Nanobody design against a bacterial DUF192 domain-containing protein

Target sequence: MIITNSDRGTVLGEAIEVAVTAAQRVKGLLGRDCLADGQGLLFKGTSSLHTFFMQFPIDVVFMDKQGKVLKSARDVKPFKIVIAPFRSYYALELPVGSIDGSSTRVGDRVLFLEEDEPDSRIA

Starting nanobody: QVQLQESGGGLVQAGGSLRLSCAASGSISRKDIMTWYRQAPGKQREWVATMYGKKEIFYASSVEGRFTLSRDNAKNTVYLQMNSLKPEDTAVYYCNLQRRKDQYWGQGTQVTVSS

Modelled complex:
């Protein structure tokens, strides 16, 4: 999945994973050594985040259901809690520096671009 | 490498319609992000609409329901159909193609909507 900031004309990530299963949502980024540039993890139907037992810091972006940025948190160290703001629906975990590198600010419109899957028949 | 050329701008009365074209000098890939922006005098550039992949199309709330983004792959062209035009739609409209980290811009086409 590609996630872009349409208001800034920038890319937040080119290889964003979506936490789909309950196990993936609970696990998050636990057990990873890092996020590479362009990687990240997207949560839908969000709650607040914690970074307990993580091995590296992250940037976090909270958005409403329309993709409007509600809160951004830079350089969230391990062993922290980040409170989801009112009306938050999406939470996006990114490499440190992604918020600044994309010029992302509260109020910006973010788009979630899914690559078309090949036709399952023969594509 | 990719050159973009906008056309179809002009003067139109409020409530009228225009169709903008963005012709690319080469093939437009499904991985290309095609975007229209607009800029009115003295204002910041405003996002209008984005097309990605086979069927993903997004519109700014100010134009949703009035503007339609489409493409013709045989002509390497993206279209912006603008209906029910308002004076606040007056701007220079720019086409943008993003291919990975590279961005390509057209020269812009003027749209003027008279009251």
């Amino acid at each position: 999945m590609i996630i872009t900031n349409s208001d800034r004309g920038t890319v937040l990530g080119e290889a964003i994973e979506v936490a789909v299963t309950a196990a993936q949502r609970v696990k998050g980024l636990l057990g990873r050594d890092c996020l590479a540039d362009g990687q990240g993890l997207l949560f839908k139907g969000t709650s607040s985040l914690h970074t307990f037992f993580m091995q590296f810091p992250i940037d976090v972006v909270f958005m409403d259901k329309q993709g409007k940025v509600l809160k951004s948190a830079r350089d969230v160290k391990p062993f922290k809690i980040v409170i989801a703001p009112f009306r938050s629906y999406y939470a996006l975990e990114l490499p440190v520096g992604s918020i600044d590198g994309s010029s992302t600010r509260v109020g910006d419109r973010v788009l979630f671009l899914e690559e078309d899957e090949p036709d399952s028949r023969i594509a | 490498q990719v050159q973009l050329q906008e056309s179809g701008g002009g003067l139109v009365q409020a409530g009228g319609s225009l169709r903008l074209s963005c012709a690319a000098s080469g093939s437009i890939s499904r991985k290309d992000i095609m975007t229209w922006y607009r800029q009115a005098p003295g204002k910041q550039r405003e996002w209008v609409a984005t097309m990605y992949g086979k069927k993903e199309i997004f519109y700014a709330s100010s134009v949703e329901g009035r503007f339609t983004l489409s493409r013709d792959n045989a002509k390497n062209t993206v279209y912006l159909q603008m209906n029910s035009l308002k004076p606040e739609d007056t701007a220079v409209y720019y086409c943008n193609l993003q291919r990975r980290k590279d961005q390509y811009w057209g020269q812009g086409t003027q749209v003027t909507v008279s009251s």

The site lay on a group of target strands and their adjoining loops. In the starting design, the nanobody's I33 (CDR1), W47 (framework) and T50, Y52 and F58 (CDR2) lay against a hydrophobic patch formed by target I2, L111 and L113, with W47 also reaching target S6 and R109. Around this patch, the nanobody's K54, E56 and Q103 made hydrogen bonds to target D116, E114 and G9, respectively.

Both chains are numbered sequentially, without an antibody numbering scheme. All structures and binding outcomes here were predicted, and none was measured. Each design was built on the running best and compared with it.

Design 1. F58K/Y59K, in CDR2 of the starting nanobody, gave a large predicted loss. F58 had rested on target L111 and L113, while Y59 only grazed target R109. The variant could not be placed reliably on the target, perhaps because lysine brought a charge to a hydrophobic surface.

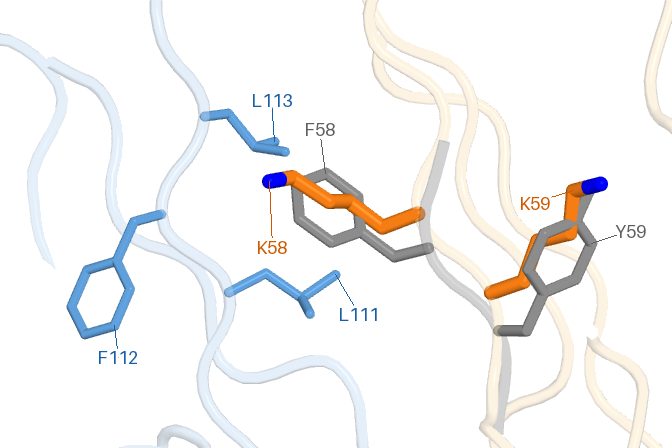
F58K/Y59K near target L111, F112 and L113, with old side chains in gray, new ones in orange and target residues in blue. Throughout, dashed lines are the polar contacts of just the one model drawn; only those that persist from model to model count as bonds in the text.

Design 2. Y52N/F58I scored far below the running best. Y52 had covered target I2, L113 and E114, so this design removed both aromatic rings that touched target L113. No dependable complex emerged, and the smaller side chains probably could not cover the same area.

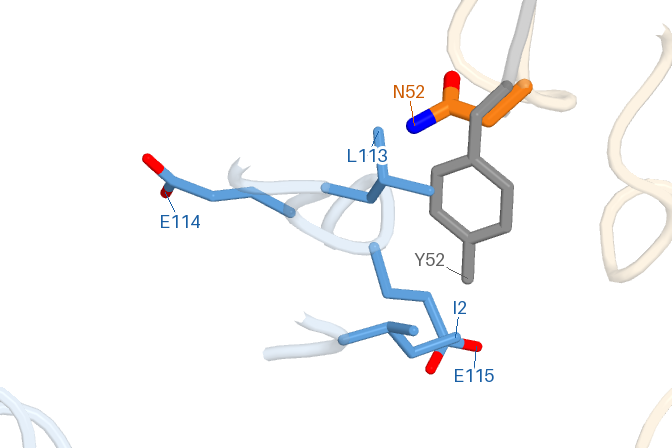
Y52N near target I2, L113, E114 and E115, with the variant superimposed on the earlier design's pose.

Design 3. I33L/R100F was expected to be a much weaker binder. I33 had leaned on target L113, and R100 in CDR3 had only brushed target E14. Leucine kept the hydrophobicity of isoleucine with different branching, but the binding mode became uncertain, leaving no contacts to show which replacement mattered.

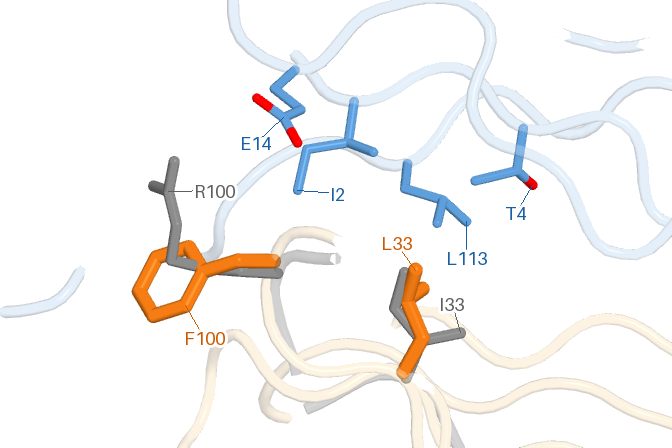
I33L/R100F with target I2, T4, E14 and L113.

Design 4. T50S/F58N was computed to be highly unfavorable. T50 and F58 had both touched target L111, and the variant had no well-defined position. Losing a methyl group and a phenyl ring together plausibly left too little nonpolar surface against that leucine.

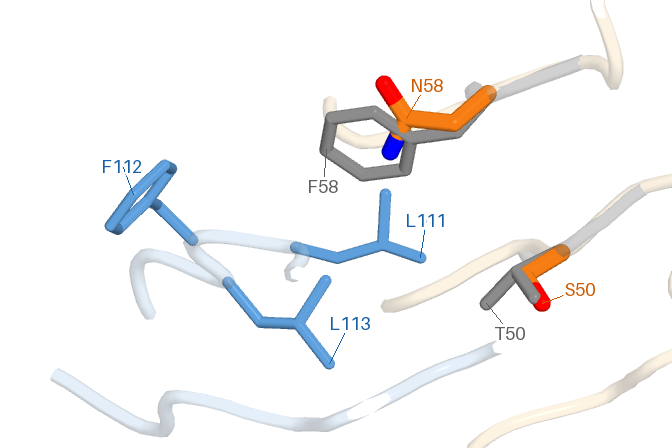
T50S/F58N, overlaid on the earlier design's pose, beside target L111, F112 and L113.

Design 5. With R100Y/Q103R, both in CDR3, the predicted loss was again large. Q103 had hydrogen-bonded to the backbone of target G9, whereas R100 had little contact to lose. The complex was too uncertain to interpret, though the longer arginine may have fitted the backbone site poorly.

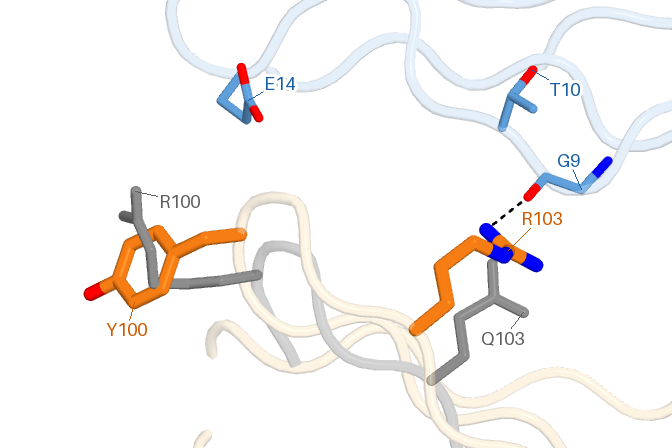
R100Y/Q103R near target G9, T10 and E14.

Design 6. Y52F/F58P scored well below the running best, by a wide margin. F52 kept the tyrosine's contacts and added target E115, but P58 held only target L111 and let go of L113. The nanobody's E56 also lost its packing and its hydrogen bond to target E114. Proline, short and restrictive for the backbone, may have disturbed this stretch of CDR2.

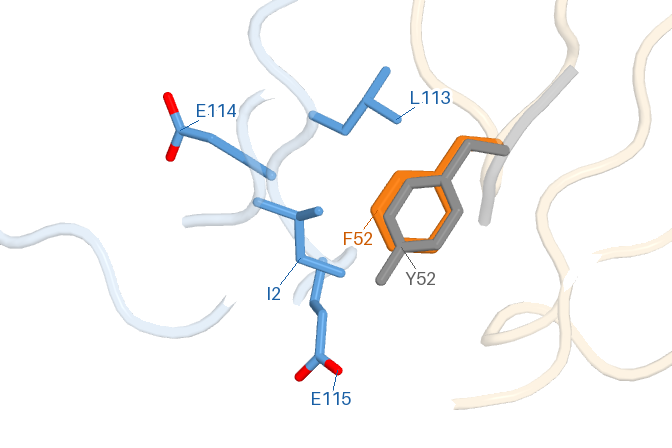
Y52F against target I2, L113, E114 and E115.

Design 7. E56L/R100N produced a predicted loss. L56 still lay against target L113 and E114, but its hydrocarbon side chain could not reproduce the hydrogen bond to the E114 backbone. N100 made no lasting contact. Nearby, the nanobody's Y52 came away from target E114, and K54 lost its backbone hydrogen bond to target D116, suggesting a general loosening of this edge.

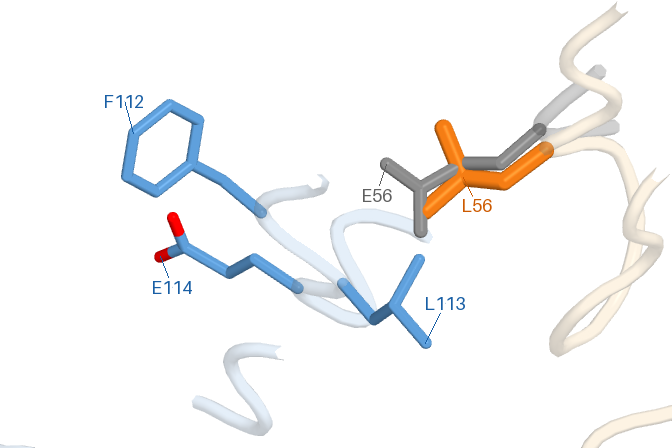
E56L beside target F112, L113 and E114.

Design 8. Y52F/Q103N was expected to bind more weakly than the running best. F52 retained target I2, L113 and E114 and gained E115, while N103 preserved the hydrogen bond to the backbone of target G9. The contacts did not explain the result.

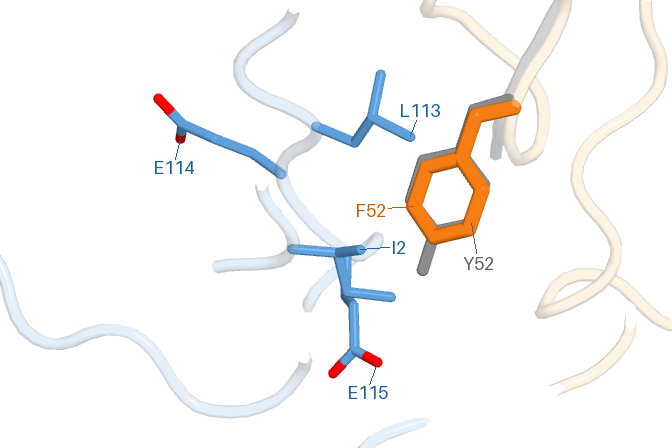
Y52F with target I2, L113, E114 and E115.

Design 9. E56Q/K101R gave a predicted gain and became the running best. Q56 kept the packing on target L113 and E114 and the hydrogen bond to the E114 backbone, while shedding a negative charge beside an acidic loop. In CDR3, K101 had made no stable contact, whereas R101 lay against target E14 and formed salt bridges with target E14 and D37. Arginine's broad guanidinium group suits neighboring carboxylates, but either replacement could have contributed.

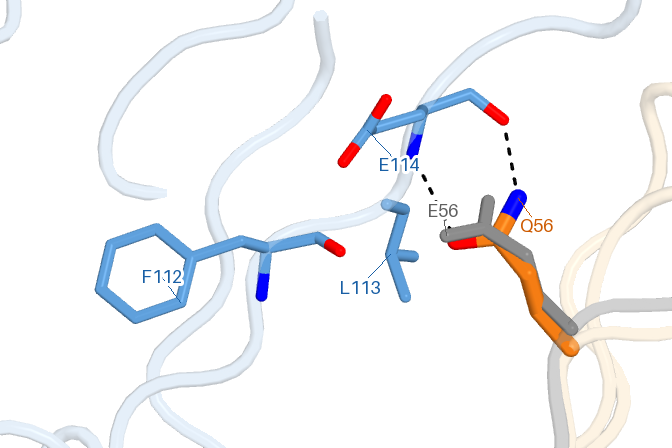
E56Q next to target F112, L113 and E114.

Design 10. I33W/Q103Y, added to E56Q/K101R, was computed to be strongly unfavorable. In the running best, I33 touched target I2 and L113, and Q103 bonded to the backbone of target G9. The variant could not be positioned with confidence, possibly because the bulky rings crowded one or both sites.

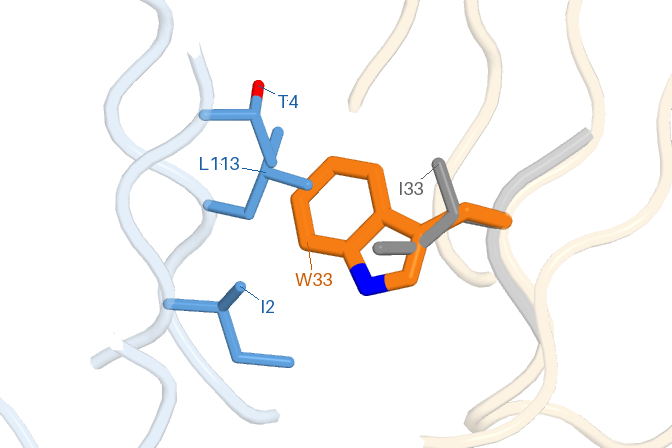
I33W near target I2, T4 and L113, with the variant placed on the earlier design's pose.

Design 11. Y52V/F58I scored far below the running best, and no reliable complex was predicted. Both new side chains were hydrophobic, yet they replaced the rings covering target I2, L111 and L113. Hydrophobicity alone therefore seemed insufficient, with size or flat shape also mattering.

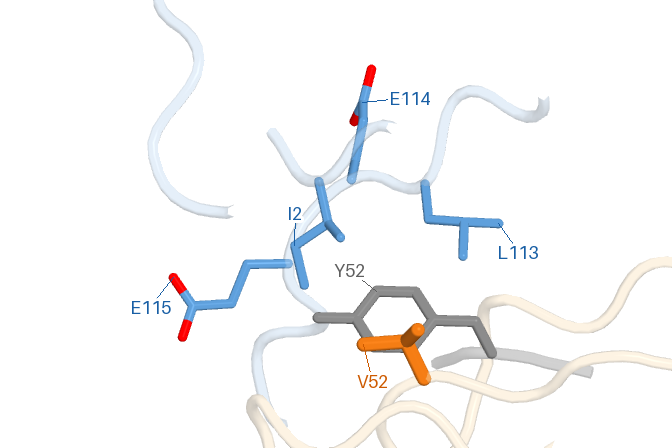
Y52V beside target I2, L113, E114 and E115.

Design 12. For R30K/Q56R, the result was a predicted loss. R30 in CDR1 had lightly touched target D116 and D119, and K30 held neither. R56 stayed against target E114 but lost L113 and the backbone hydrogen bond. The nanobody's K55 gained packing and a backbone hydrogen bond with target D116, which apparently did not compensate.

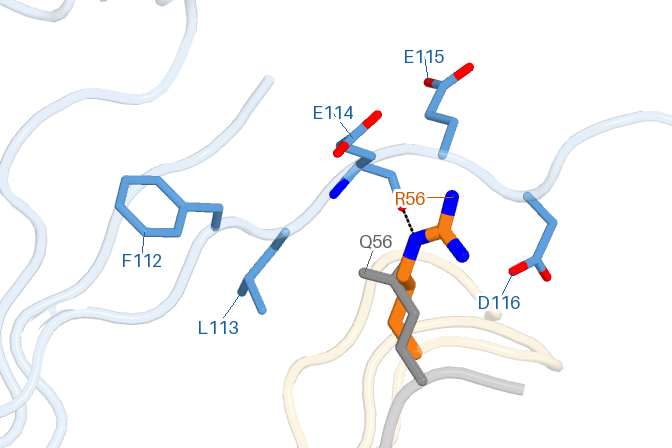
Q56R with target F112, L113, E114, E115 and D116.

Design 13. Y52R/F58R was expected to be a far weaker binder, and its placement was unresolved. Although acidic target residues lay nearby, the original rings had mainly covered target I2, L111 and L113, which offer no partner for a positive charge.

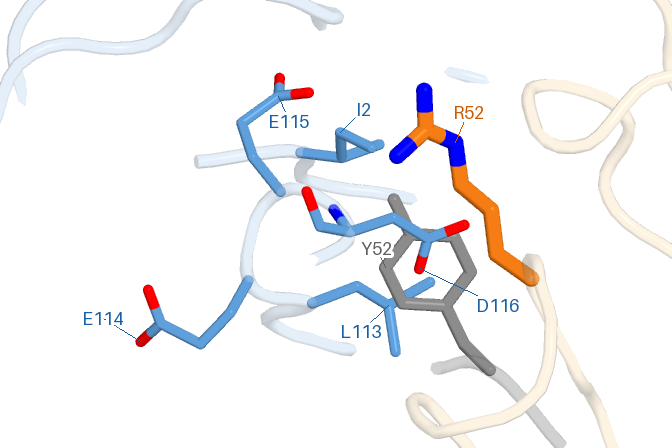
Y52R near target I2, L113, E114, E115 and D116.

Design 14. Y52R/F58K likewise brought a large predicted loss. Lysine in place of arginine at nanobody position 58 did not restore a credible complex, consistent with flexible, charged side chains being poor substitutes for the rings over target L111 and L113.

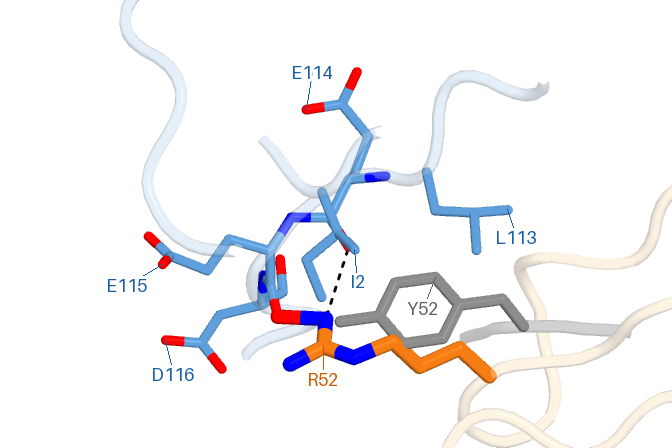
Y52R alongside target I2, L113, E114, E115 and D116.

Design 15. Y52F/Q56Y was computed to be very unfavorable, with no trustworthy binding mode. F52 had kept its contacts in designs 6 and 8, which cast some suspicion on Y56, a rigid ring where glutamine had bonded to the backbone of target E114. The two effects were not separated.

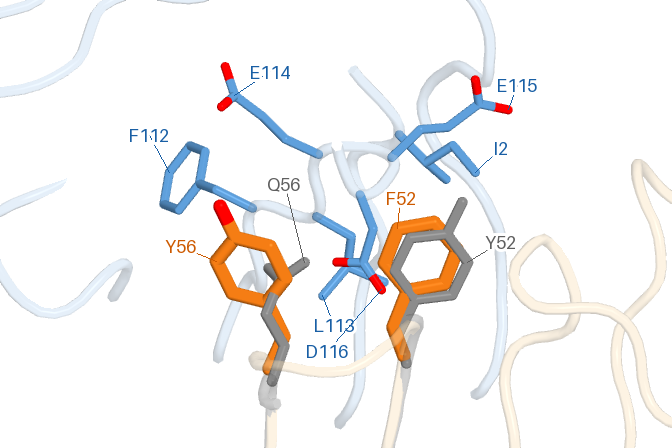
Y52F/Q56Y with target I2, F112, L113, E114, E115 and D116.

Design 16. F58R/Y59L scored far below the running best. R58 touched target L111 and hydrogen-bonded to the backbone of target F112, but lost L113, while L59 gave up the faint contact with target R109. Elsewhere, the nanobody's Q98 gained packing on target V11, and R101 lost its salt bridge to target E14. The new contacts seemed a poor exchange for those lost.

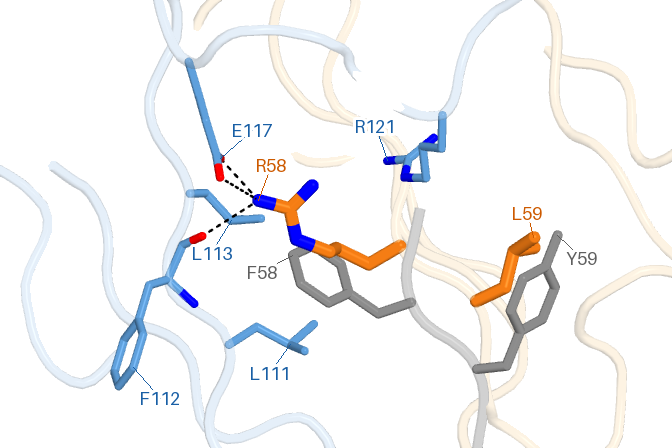
F58R/Y59L near target L111, F112, L113, E117 and R121.

Design 17. A large predicted loss followed F58G/R100K, and the nanobody had no settled position. R100 made no persistent contact in the running best, so the likelier cause was glycine, which left no side chain to meet target L111 and L113.

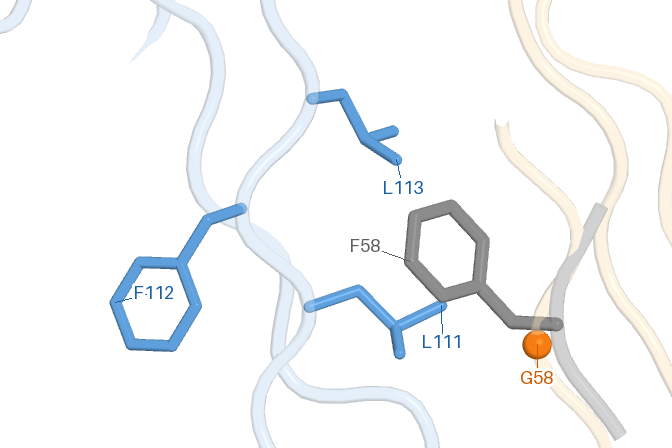
F58G beside target L111, F112 and L113.

Design 18. G53T/R100N was expected to bind much more weakly. G53 in CDR2 had only skimmed target D116, and R100 was not engaged. The variant's placement was uncertain, and the old contacts offered no explanation, although threonine may have lacked the room or backbone freedom that glycine had.

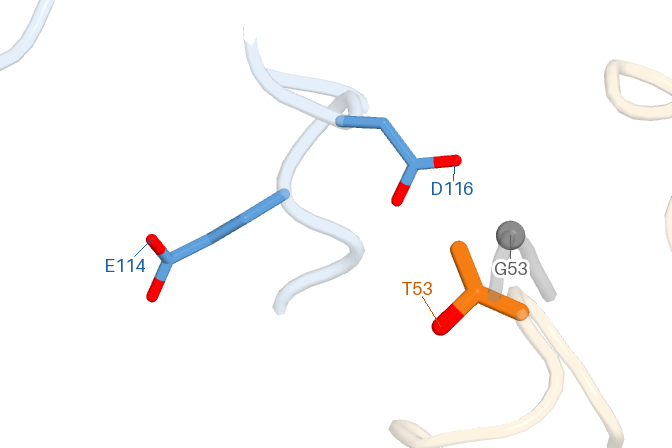
G53T near target E114 and D116, with the variant superimposed on the earlier design's pose.

Design 19. Q98L/Q103N, both in CDR3, scored above the running best and replaced it. Q98 had only grazed target V11, whereas L98 packed against it, pairing nonpolar side chains. N103 kept the hydrogen bond to the backbone of target G9. The nanobody's R101 also reached target V11, and framework Y37 gained a hydrogen bond to the backbone of target S6. Since Q103N had also appeared in the weaker-scoring design 8, L98 was a plausible driver, but it was never tested alone.

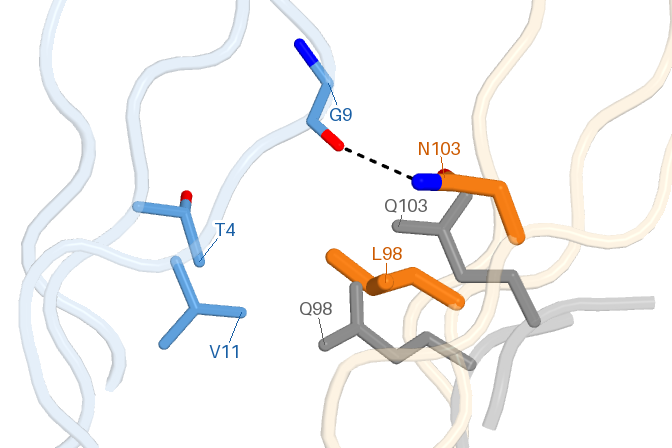
Q98L/Q103N with target T4, G9 and V11.

The best design overall carried E56Q/Q98L/K101R/Q103N. It showed a large predicted gain over the starting nanobody, and its interface was modeled with confidence.

Final nanobody: QVQLQESGGGLVQAGGSLRLSCAASGSISRKDIMTWYRQAPGKQREWVATMYGKKQIFYASSVEGRFTLSRDNAKNTVYLQMNSLKPEDTAVYYCNLLRRRDNYWGQGTQVTVSS

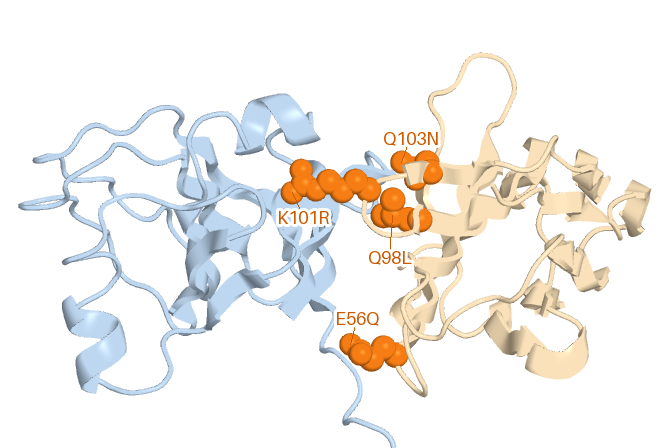
The final complex, with the target in pale blue, the nanobody in pale orange and side chains that differ from the start as orange spheres.

Because replacements always came in pairs, preferences at single positions remain inferences. The predictions favor keeping the hydrophobic core, with the nanobody's I33, W47, T50, Y52 and F58 covering target I2, L111 and L113. Every design that replaced F58, whether with a charged, polar, aliphatic or very small residue, suffered a large predicted loss. Every design that replaced Y52 or I33 also scored lower, even with conservative choices.

Around that core, the predictions favor side chains matched to each neighboring surface. On the nanobody, these are glutamine at 56 and a small amide at 103 for the backbones of target E114 and G9, leucine at 98 for target V11, and arginine at 101 for target E14 and D37. The final model also tied the nanobody's R30 to target D119 by a salt bridge, and its Y37 and K54 to target S6 and D116 by hydrogen bonds. The predictions argue against charges over the target's leucines, against side chains at nanobody position 56 that give up the backbone hydrogen bond, and, more tentatively, against added bulk at nanobody positions 33, 53 and 103.